Mutational analysis of a minibinder against a bacterial sulfatase-modifying factor enzyme-like domain-containing protein

Target sequence: MGSDRHYREERPQREVYVPEFTIDVHEVTNRQFAEFVRQTGYITTAEKIPLAVDNPGIPAQFLVAGSAVFVSPADGKAGHWTDWWQFVPGTSWKNPEGPGSDIAGRENHPVVHVSYLDAKAYAQWAGRSLPVEAQWERAAKALGDSLAANTWQGVFPLQNRSLDGFAGTAPVGCFAANDLGIHDMIGNVWEWVDDPYSEAGPAAQERVRTGSAAKAIKRVVKGGSYLCASNYCRRDRPQARQSQEENFGSAHIGFRTVSQLPVD

Starting binder sequence (76 residues): MDEETREELRRGIAIIREFAERGHLFSFSDFLLAFYAFTYVMGYLRRHNDPEAEALKRELLEILGIDPSLEDEFFQ

Modelled complex:
């Protein structure tokens, strides 16, 4: 019956200490983020009207609050990729598929539609911080050789669909923890880290060579998402990284936090 | 169809073609631009059946790789 896996998947969040700091054992959940919002009245980036100066060529009436939503193909037929990703007005962490949706029954799913700025605000409120990429990778590389996160057996009868409700995310801790007791470092949602994305790759180096390192408005995200694995994204490795605009969340980007040790 | 509408439809269709050929939307502006283009183009084409609108419907289906026999269903 796999009751040890079921039992482990229902465990509450707990912290795992590493030599210099602690790290969350799973992504920040909707329940956790809801408490932050309840206490502070925080308004996420997705809930704010976009600025025209940042979005040239878009008529003023289309500058509306919202976020990017993944829409599963209807009837099991793969549509064009433009059918899968849509900007949907009124989408936020509380309405992940737009107006009329909610997070009921998803309290233990990762919070999504959160920008780097939102994730940082949560971490500061909690007395914690976002991991830097090196901390995140250290925690993820404790996987060893035994973690099946790379290939879940039968995970991809995705043509069998929709028995999991087309949420796109899974409850935190549904997959086996690594050797440090940390869940979901690979897959589920991309995770924000506190690193600017501008210091990697030859193309970025060539642009910077003109004597101006542009201040990055993009941040690093780590770990990949459920969609990356299902869509042959090949970014489901601890070293893999992607850029994301720091003021832009989407349906498959969340975060976890770290706590620094006191210094004397 | 007046000239201002034709120009806006052509602009919207060009945006959709660009994103369909690129295969990915990367930035917030990309998503918002796609939202504008799809909303305007689909909004117009669902409400008009003149020959020029019908030609644009077929062009859009071609850009998106959608079977022409699904035209009525797609523009419902």
């Amino acid at each position: 019956m796999g009751s040890d896996r079921h039992y482990r998947e229902e465990r509450p969040q707990r912290e795992v200490y590493v030599p210099e700091f602690t790290i969350d054992v799973h992504e920040v959940t909707n329940r956790q983020f809801a408490e932050f919002v309840r206490q502070t009245g925080y308004i996420t980036t997705a809930e704010k009207i976009p600025l025209a100066v940042d979005n040239p060529g878009i008529p003023a009436q289309f500058l509306v609050a919202g976020s990017a939503v993944f829409v599963s193909p209807a009837d099991g037929k793969a549509g064009h990729w433009t059918d899968w990703w849509q900007f949907v007005p009124g989408t936020s962490w509380k309405n992940p598929e737009g107006p009329g949706s909610d997070i009921a029954g998803r309290e233990n799913h990762p919070v999504v539609h959160v920008s780097y700025l939102d994730a940082k605000a949560y971490a500061q409120w909690a007395g914690r911080s976002l991991p830097v990429e090196a901390q995140w990778e250290r925690a993820a590389k404790a996987l060893g050789d035994s973690l099946a996160a790379n290939t879940w057996q039968g995970v991809f009868p995705l043509q069998n669909r929709s028995l999991d409700g087309f949420a796109g995310t899974a409850p935190v801790g549904c997959f086996a923890a690594n050797d440090l007791g940390i869940h979901d470092m690979i897959g589920n949602v991309w995770e924000w880290v506190d690193d600017p994305y501008s210091e990697a790759g030859p193309a970025a180096q060539e642009r910077v060579r003109t004597g101006s390192a542009a201040k990055a408005i993009k941040r690093v995200v780590k770990g990949g998402s459920y969609l990356c694995a299902s869509n042959y994204c090949r970014r489901d490795r601890p070293q893999a990284r992607q850029s994301q605009e720091e003021n832009f969340g989407s349906a498959h980007i969340g975060f976890r936090t770290v706590s620094q040790l006191p210094v004397d | 169809m007046d000239e201002e509408t034709r120009e806006e439809l052509r602009r919207g269709i060009a945006i959709i073609r660009e994103f369909a050929e690129r295969g990915h939307l990367f930035s917030f502006s990309d998503f918002l631009l796609a939202f504008y283009a799809f909303t305007y183009v689909m909004g117009y084409l669902r409400r008009h059946n003149d020959p020029e609108a019908e030609a644009l419907k077929r062009e859009l289906l071609e850009i998106l790789g959608i079977d022409p026999s699904l035209e009525d269903e797609f523009f419902q």

The site on the target, a sulfatase-modifying factor enzyme-like domain-containing protein, centered on a nonpolar surface formed by P50, I58, P59, F62, W85, F87 and F248. Helix 2 of the binder lay across this surface, while the preceding loop reached target W81 and E245. All structures and effects on binding were computed with a model, and none was measured.

In step 1, F31->A removed a ring in binder helix 2 that lay against target A68, W85, F87 and F248. The variant scored about level with the starting sequence, which remained the working design. Alanine still reached F87 and F248, and the backbone of binder G23 gained a hydrogen bond to target W81, possibly offsetting some lost packing.

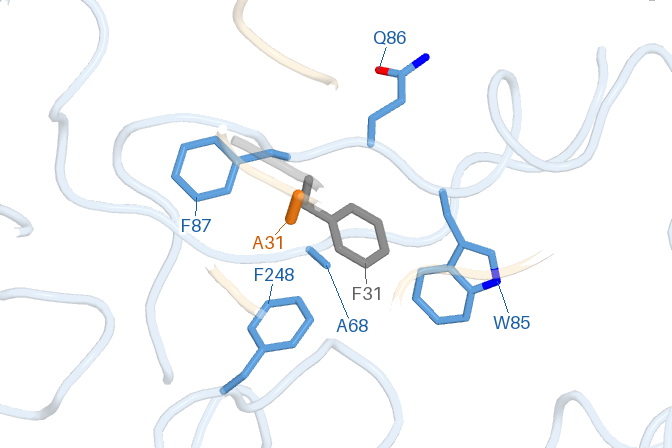
F31->A with target A68, W85, F87 and F248, showing the old side chain in gray, the new one in orange and target residues in blue. Dashes in these pictures mark polar contacts in a single prediction; the text counts only contacts that most of the models share.

Step 2 introduced F28->R in helix 2, where phenylalanine had touched target P50, N55, F87 and F248. Predicted affinity increased, and the variant became the working design. Arginine hydrogen-bonded to the backbone of target T45, A46, K48 and G66. Its long side chain probably delivered hydrogen-bond donors to carbonyl groups that a phenyl ring could not satisfy.

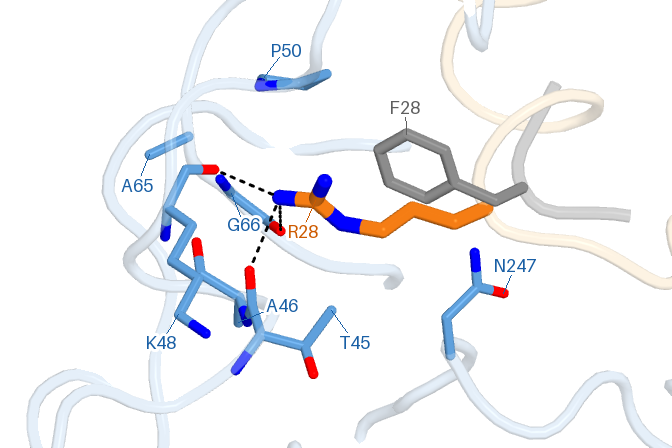
F28->R with target T45, A46, K48, P50 and G66.

Binder L25, a loop residue resting on target W81, was enlarged by L25->F in step 3. This variant scored below the working design. The ring touched both W81 and target W85, so lost contacts did not explain the result; the extra bulk may have been awkward to accommodate.

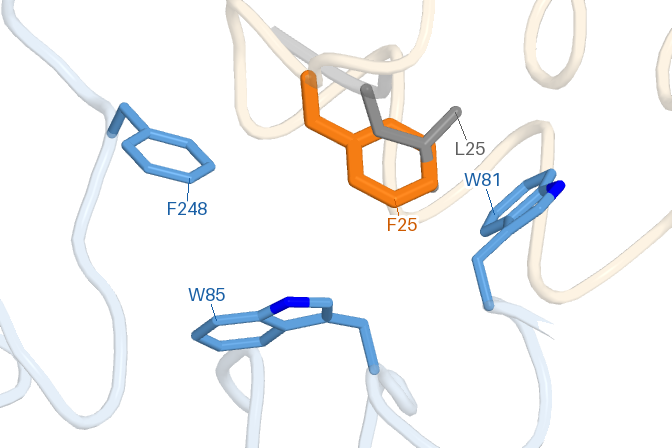
L25->F beside target W81, W85 and F248.

Step 4 varied the same contact with target W81 through L25->I. Predicted affinity was essentially unchanged, and leucine was retained. Isoleucine still met W81, suggesting that an aliphatic side chain of this size suited the position better than a larger ring.

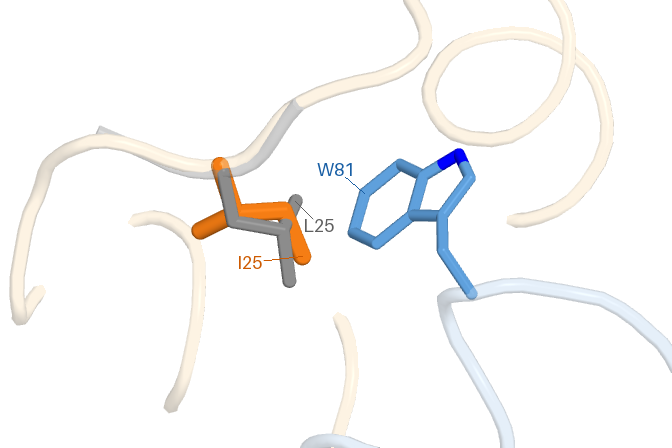
L25->I beside target W81.

In step 5, L32->F replaced a helix 2 leucine seated against target P50 and F87. The mutation was computed to be strongly unfavorable. No reliable binding arrangement emerged, perhaps because the space between the helix and the target could not accept a rigid aromatic ring.

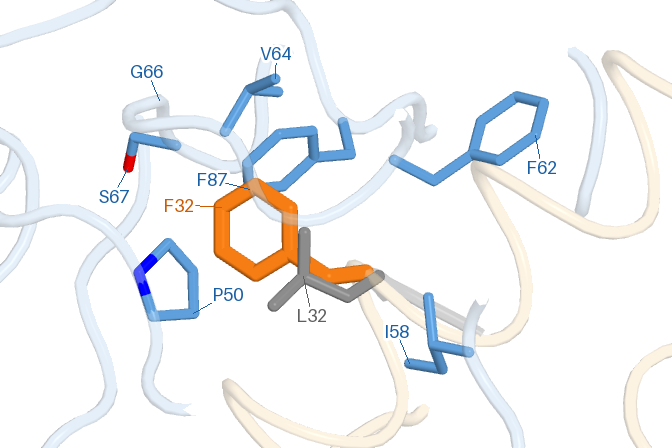
L32->F overlaid on the earlier design's pose, with target P50, I58, F62 and F87.

Step 6 made H24->T in the binder loop, where histidine had only grazed target W81, Q242 and Q244. The computed effect was neutral, and the mutation was not kept. Threonine made no persistent contact with the target, consistent with a peripheral position that contributed little.

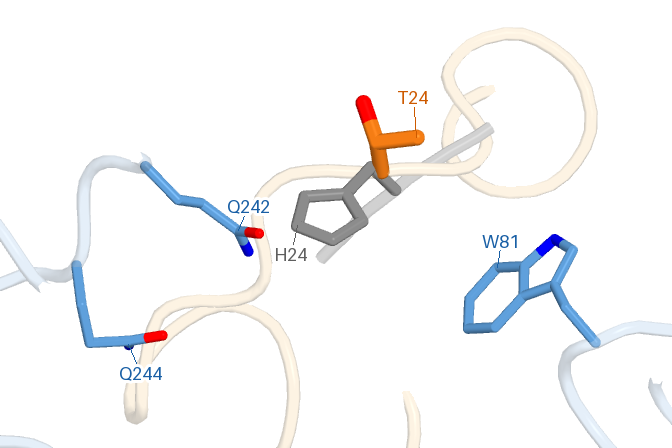
H24->T near target W81, Q242 and Q244.

Step 7 combined F19->S in helix 1 with L32->R. Binder F19 had lightly touched target W81, while L32 had rested on target P50 and F87. Predicted affinity decreased sharply, and the binder could not be placed with confidence. Burying a charge against nonpolar residues was a plausible cause, although the effects of the two mutations were not separated.

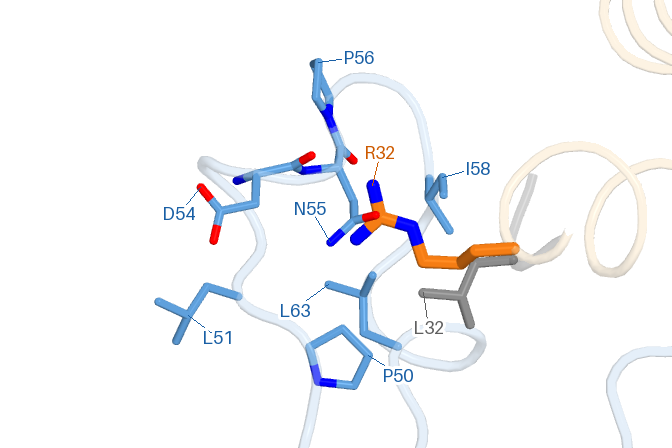
L32->R superimposed on the earlier design's pose, with target P50, D54, N55 and I58.

In step 8, F38->A shortened a helix 2 side chain that leaned on target T82. The variant was predicted to bind more weakly. Alanine only brushed target W81 and T82, and binder R11 lost its packing and hydrogen bond with target G57. The cost may therefore have come from a small shift in how the binder sat.

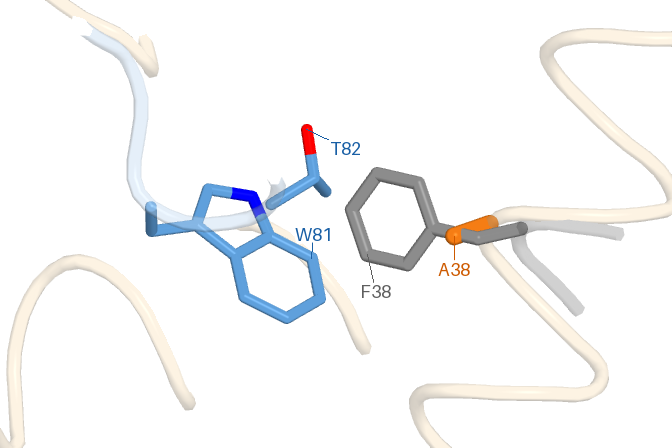
F38->A with target W81 and T82.

Step 9 replaced the same ring on target T82 with a polar amide, F38->N. The variant scored on a par with the working design and was not adopted. Asparagine had no stable target partner, but binder R11 kept its contacts. Losing the packing on T82 was thus unlikely to explain the alanine result by itself.

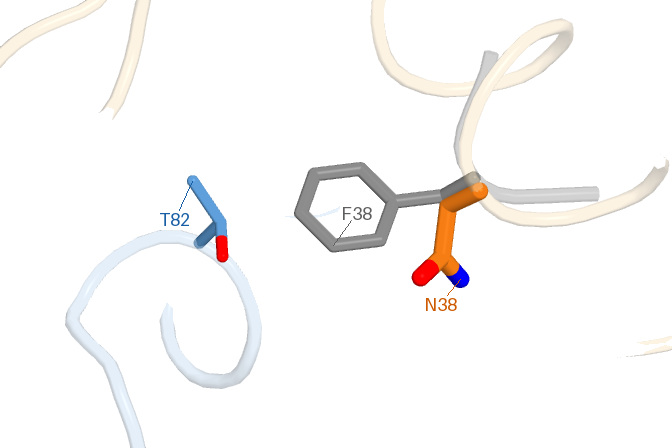
F38->N with target T82.

Step 10 paired F31->S with L32->A, trimming neighbors that together had covered target P50, A68, W85, F87 and F248. The pair scored far below the working design and gave no dependable model of the complex. Because F31->A had been tolerated in the starting sequence, the likelier causes were the polarity of serine, the shortening of binder L32, or their combination.

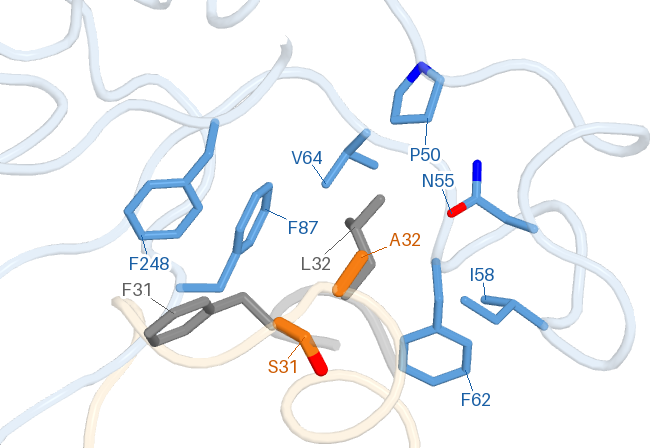
F31->S and L32->A overlaid on the earlier design's pose, with target P50, I58, F87 and F248.

In step 11, F26->M changed a loop residue in marginal contact with target Q244, E245 and F248, and T39->A changed a helix 2 residue lying on target F62. Together they were computed to be unfavorable. Methionine settled against target W81, which binder L25 no longer contacted, while alanine still reached F62. Either a rearranged loop or thinner coverage of F62 could have been responsible.

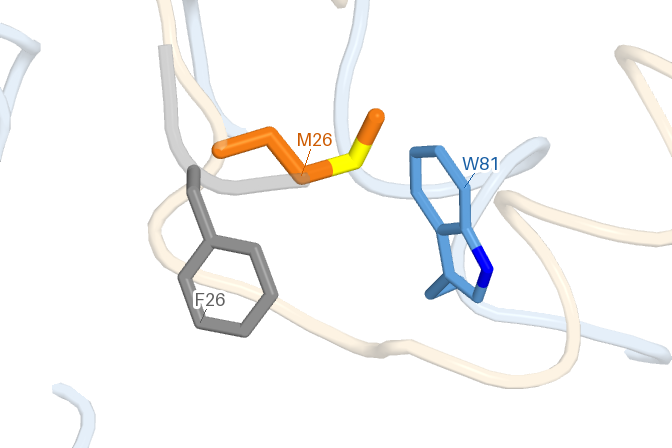
F26->M beside target W81.

Binder Y36 in helix 2 lay against target P59 and F62, and step 12 tested Y36->T. The variant was predicted to bind much more weakly, and its position on the target was uncertain. Aromatic rings pack well against proline and phenylalanine, and the short, branched threonine probably could not span this surface.

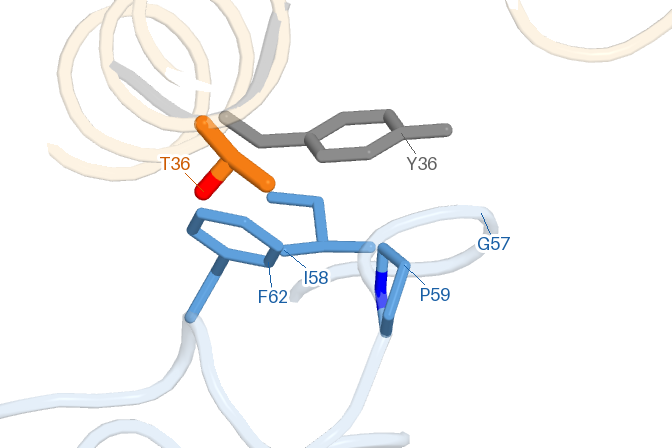
Y36->T placed on the earlier design's pose, with target I58, P59 and F62.

Step 13 used F38->D to put a negative charge where phenylalanine had met target T82. Predicted affinity stayed about the same, leaving the working design in place. Aspartate hydrogen-bonded to target H80 and W81, but binder L25 lost contact with W81 and binder R28 lost its bonds to target A46 and G66. These gains and losses may have cancelled.

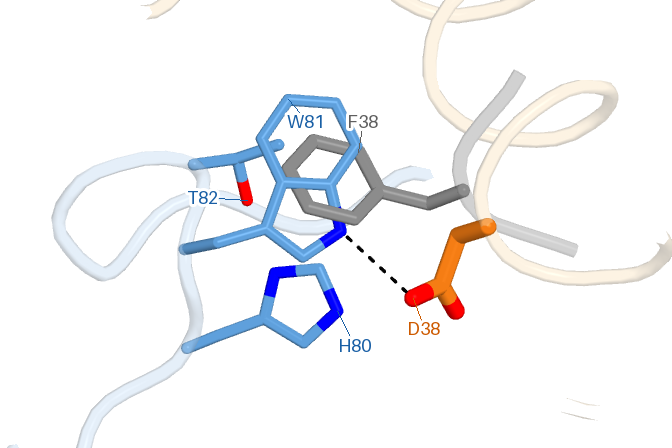
F38->D with target H80, W81 and T82.

Step 14 joined Y36->S and T39->M. Both original residues had touched target F62, and the tyrosine also touched target P59. The combination was computed to be highly unfavorable, with no well-defined bound arrangement. Loss of the ring was a likely cause given step 12, though methionine may have added to the cost.

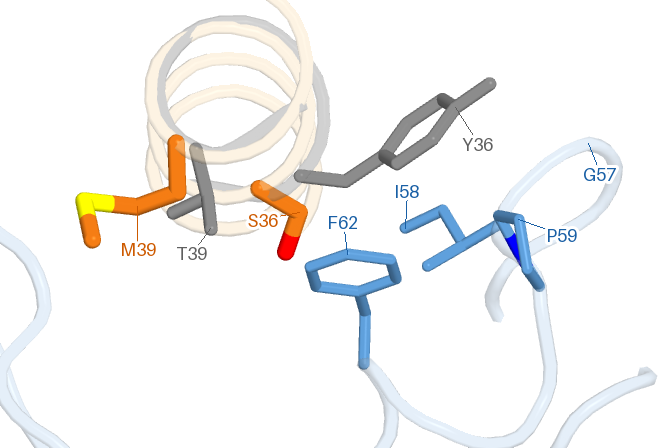
Y36->S and T39->M superimposed on the earlier design's pose, with target I58, P59 and F62.

In step 15, L33->E altered the helix 2 leucine next to target I58. Predicted affinity decreased steeply, and no trustworthy contacts could be assigned. Glutamate would probably have had to shed water against a hydrocarbon side chain that offered nothing to its charge.

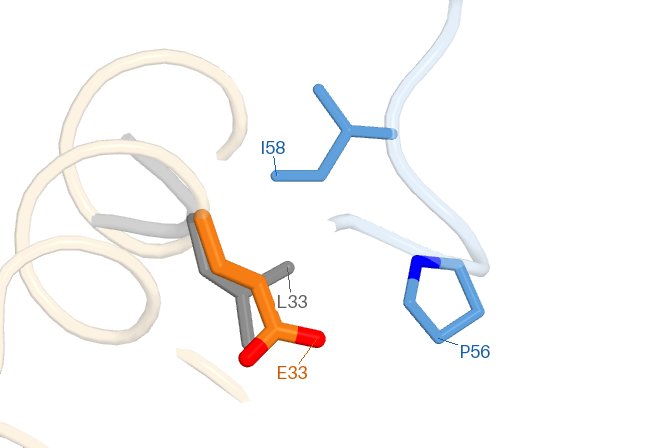
L33->E overlaid on the earlier design's pose, with target P56 and I58.

Step 16 used F38->K to put a positive charge where phenylalanine had met target T82. The variant scored above the working design and replaced it. Lysine formed a salt bridge with target D83 and a hydrogen bond to the T82 backbone. Alanine, asparagine and aspartate had brought no gain here, which pointed to reach and a complementary charge as the useful properties.

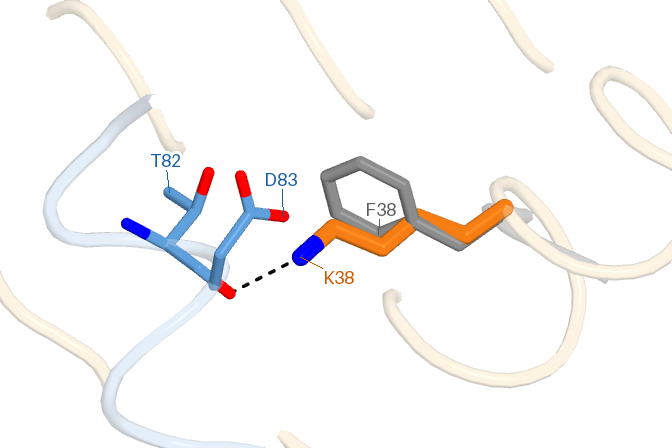
F38->K with target T82 and D83.

Step 17 combined F26->D in the loop with F74->Y in helix 4. Binder F26 had skimmed target Q244 and F248, and binder F74 had scarcely reached target D83. The variant was predicted to bind much more tightly, and both mutations entered the working design. Aspartate formed a salt bridge with target K218 and a hydrogen bond to S243, while its backbone bonded to that of E245. Tyrosine, with its added hydroxyl, hydrogen-bonded to D83. Each mutation appeared to give polar target groups a suitable partner, but their separate contributions were unknown.

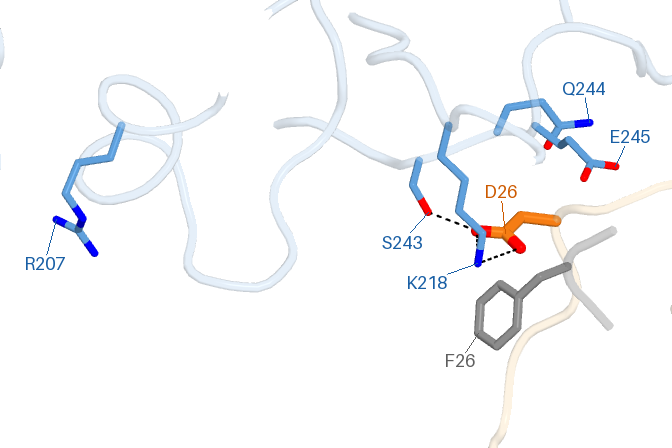
F26->D with target R207, K218, S243 and E245.

In step 18, F19->L accompanied F31->S. Binder F19 had made only a glancing contact with target W81, whereas F31 had sat against target A68, W85, F87 and F248. The variant scored far below the working design. The binder took up a different pose, with leucine on target P56 and serine on target E245. As in step 10, a hydroxyl may have suited the aromatic patch poorly, but F31->S was never tested alone.

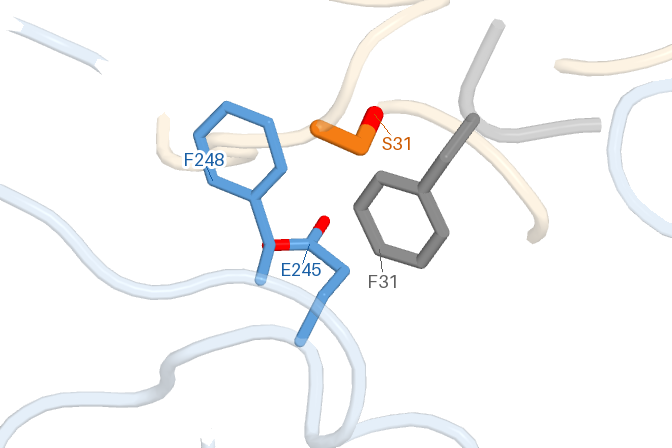
F31->S with target E245 and F248, with the old binder overlaid on the new pose.

The best design overall came from step 17 and carried F26->D, F28->R, F38->K and F74->Y. It scored far above the starting design, and its interface was predicted with confidence.

Final binder sequence: MDEETREELRRGIAIIREFAERGHLDSRSDFLLAFYAKTYVMGYLRRHNDPEAEALKRELLEILGIDPSLEDEYFQ

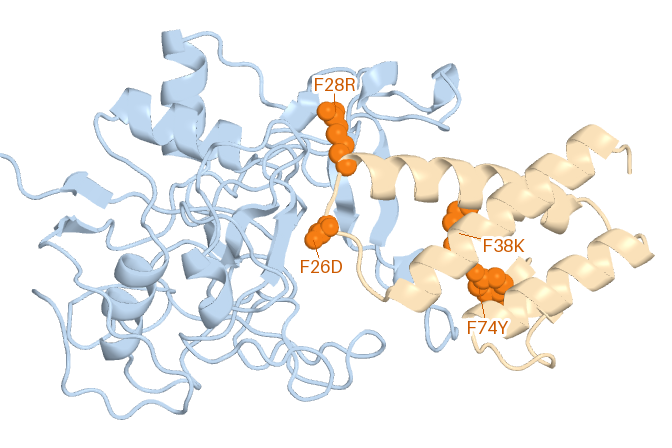
The whole final complex, with the target in pale blue, the binder in pale orange and side chains that differ from the start as orange spheres.

Overall, the predictions favored a binder with a nonpolar center on helix 2: leucine at 32 against target P50 and F87, leucine at 33 against target I58, and tyrosine at 36 over target P59 and F62. Binder F35 also lay in this center but was not varied. Position 31 tolerated alanine in the starting design, and position 25 accepted either leucine or isoleucine against target W81.

Around that center, the predictions favored polar side chains matched to particular target groups. These were arginine at binder position 28 for the target backbone near T45 and K48, lysine at 38 for target T82 and D83, and, as a pair, aspartate at 26 for target K218 and S243 with tyrosine at 74 for target D83. They disfavored phenylalanine at binder positions 25 and 32, glutamate at 33, a short side chain at 36 and alanine at 38, as well as the combinations that placed serine at 31 or arginine or alanine at 32.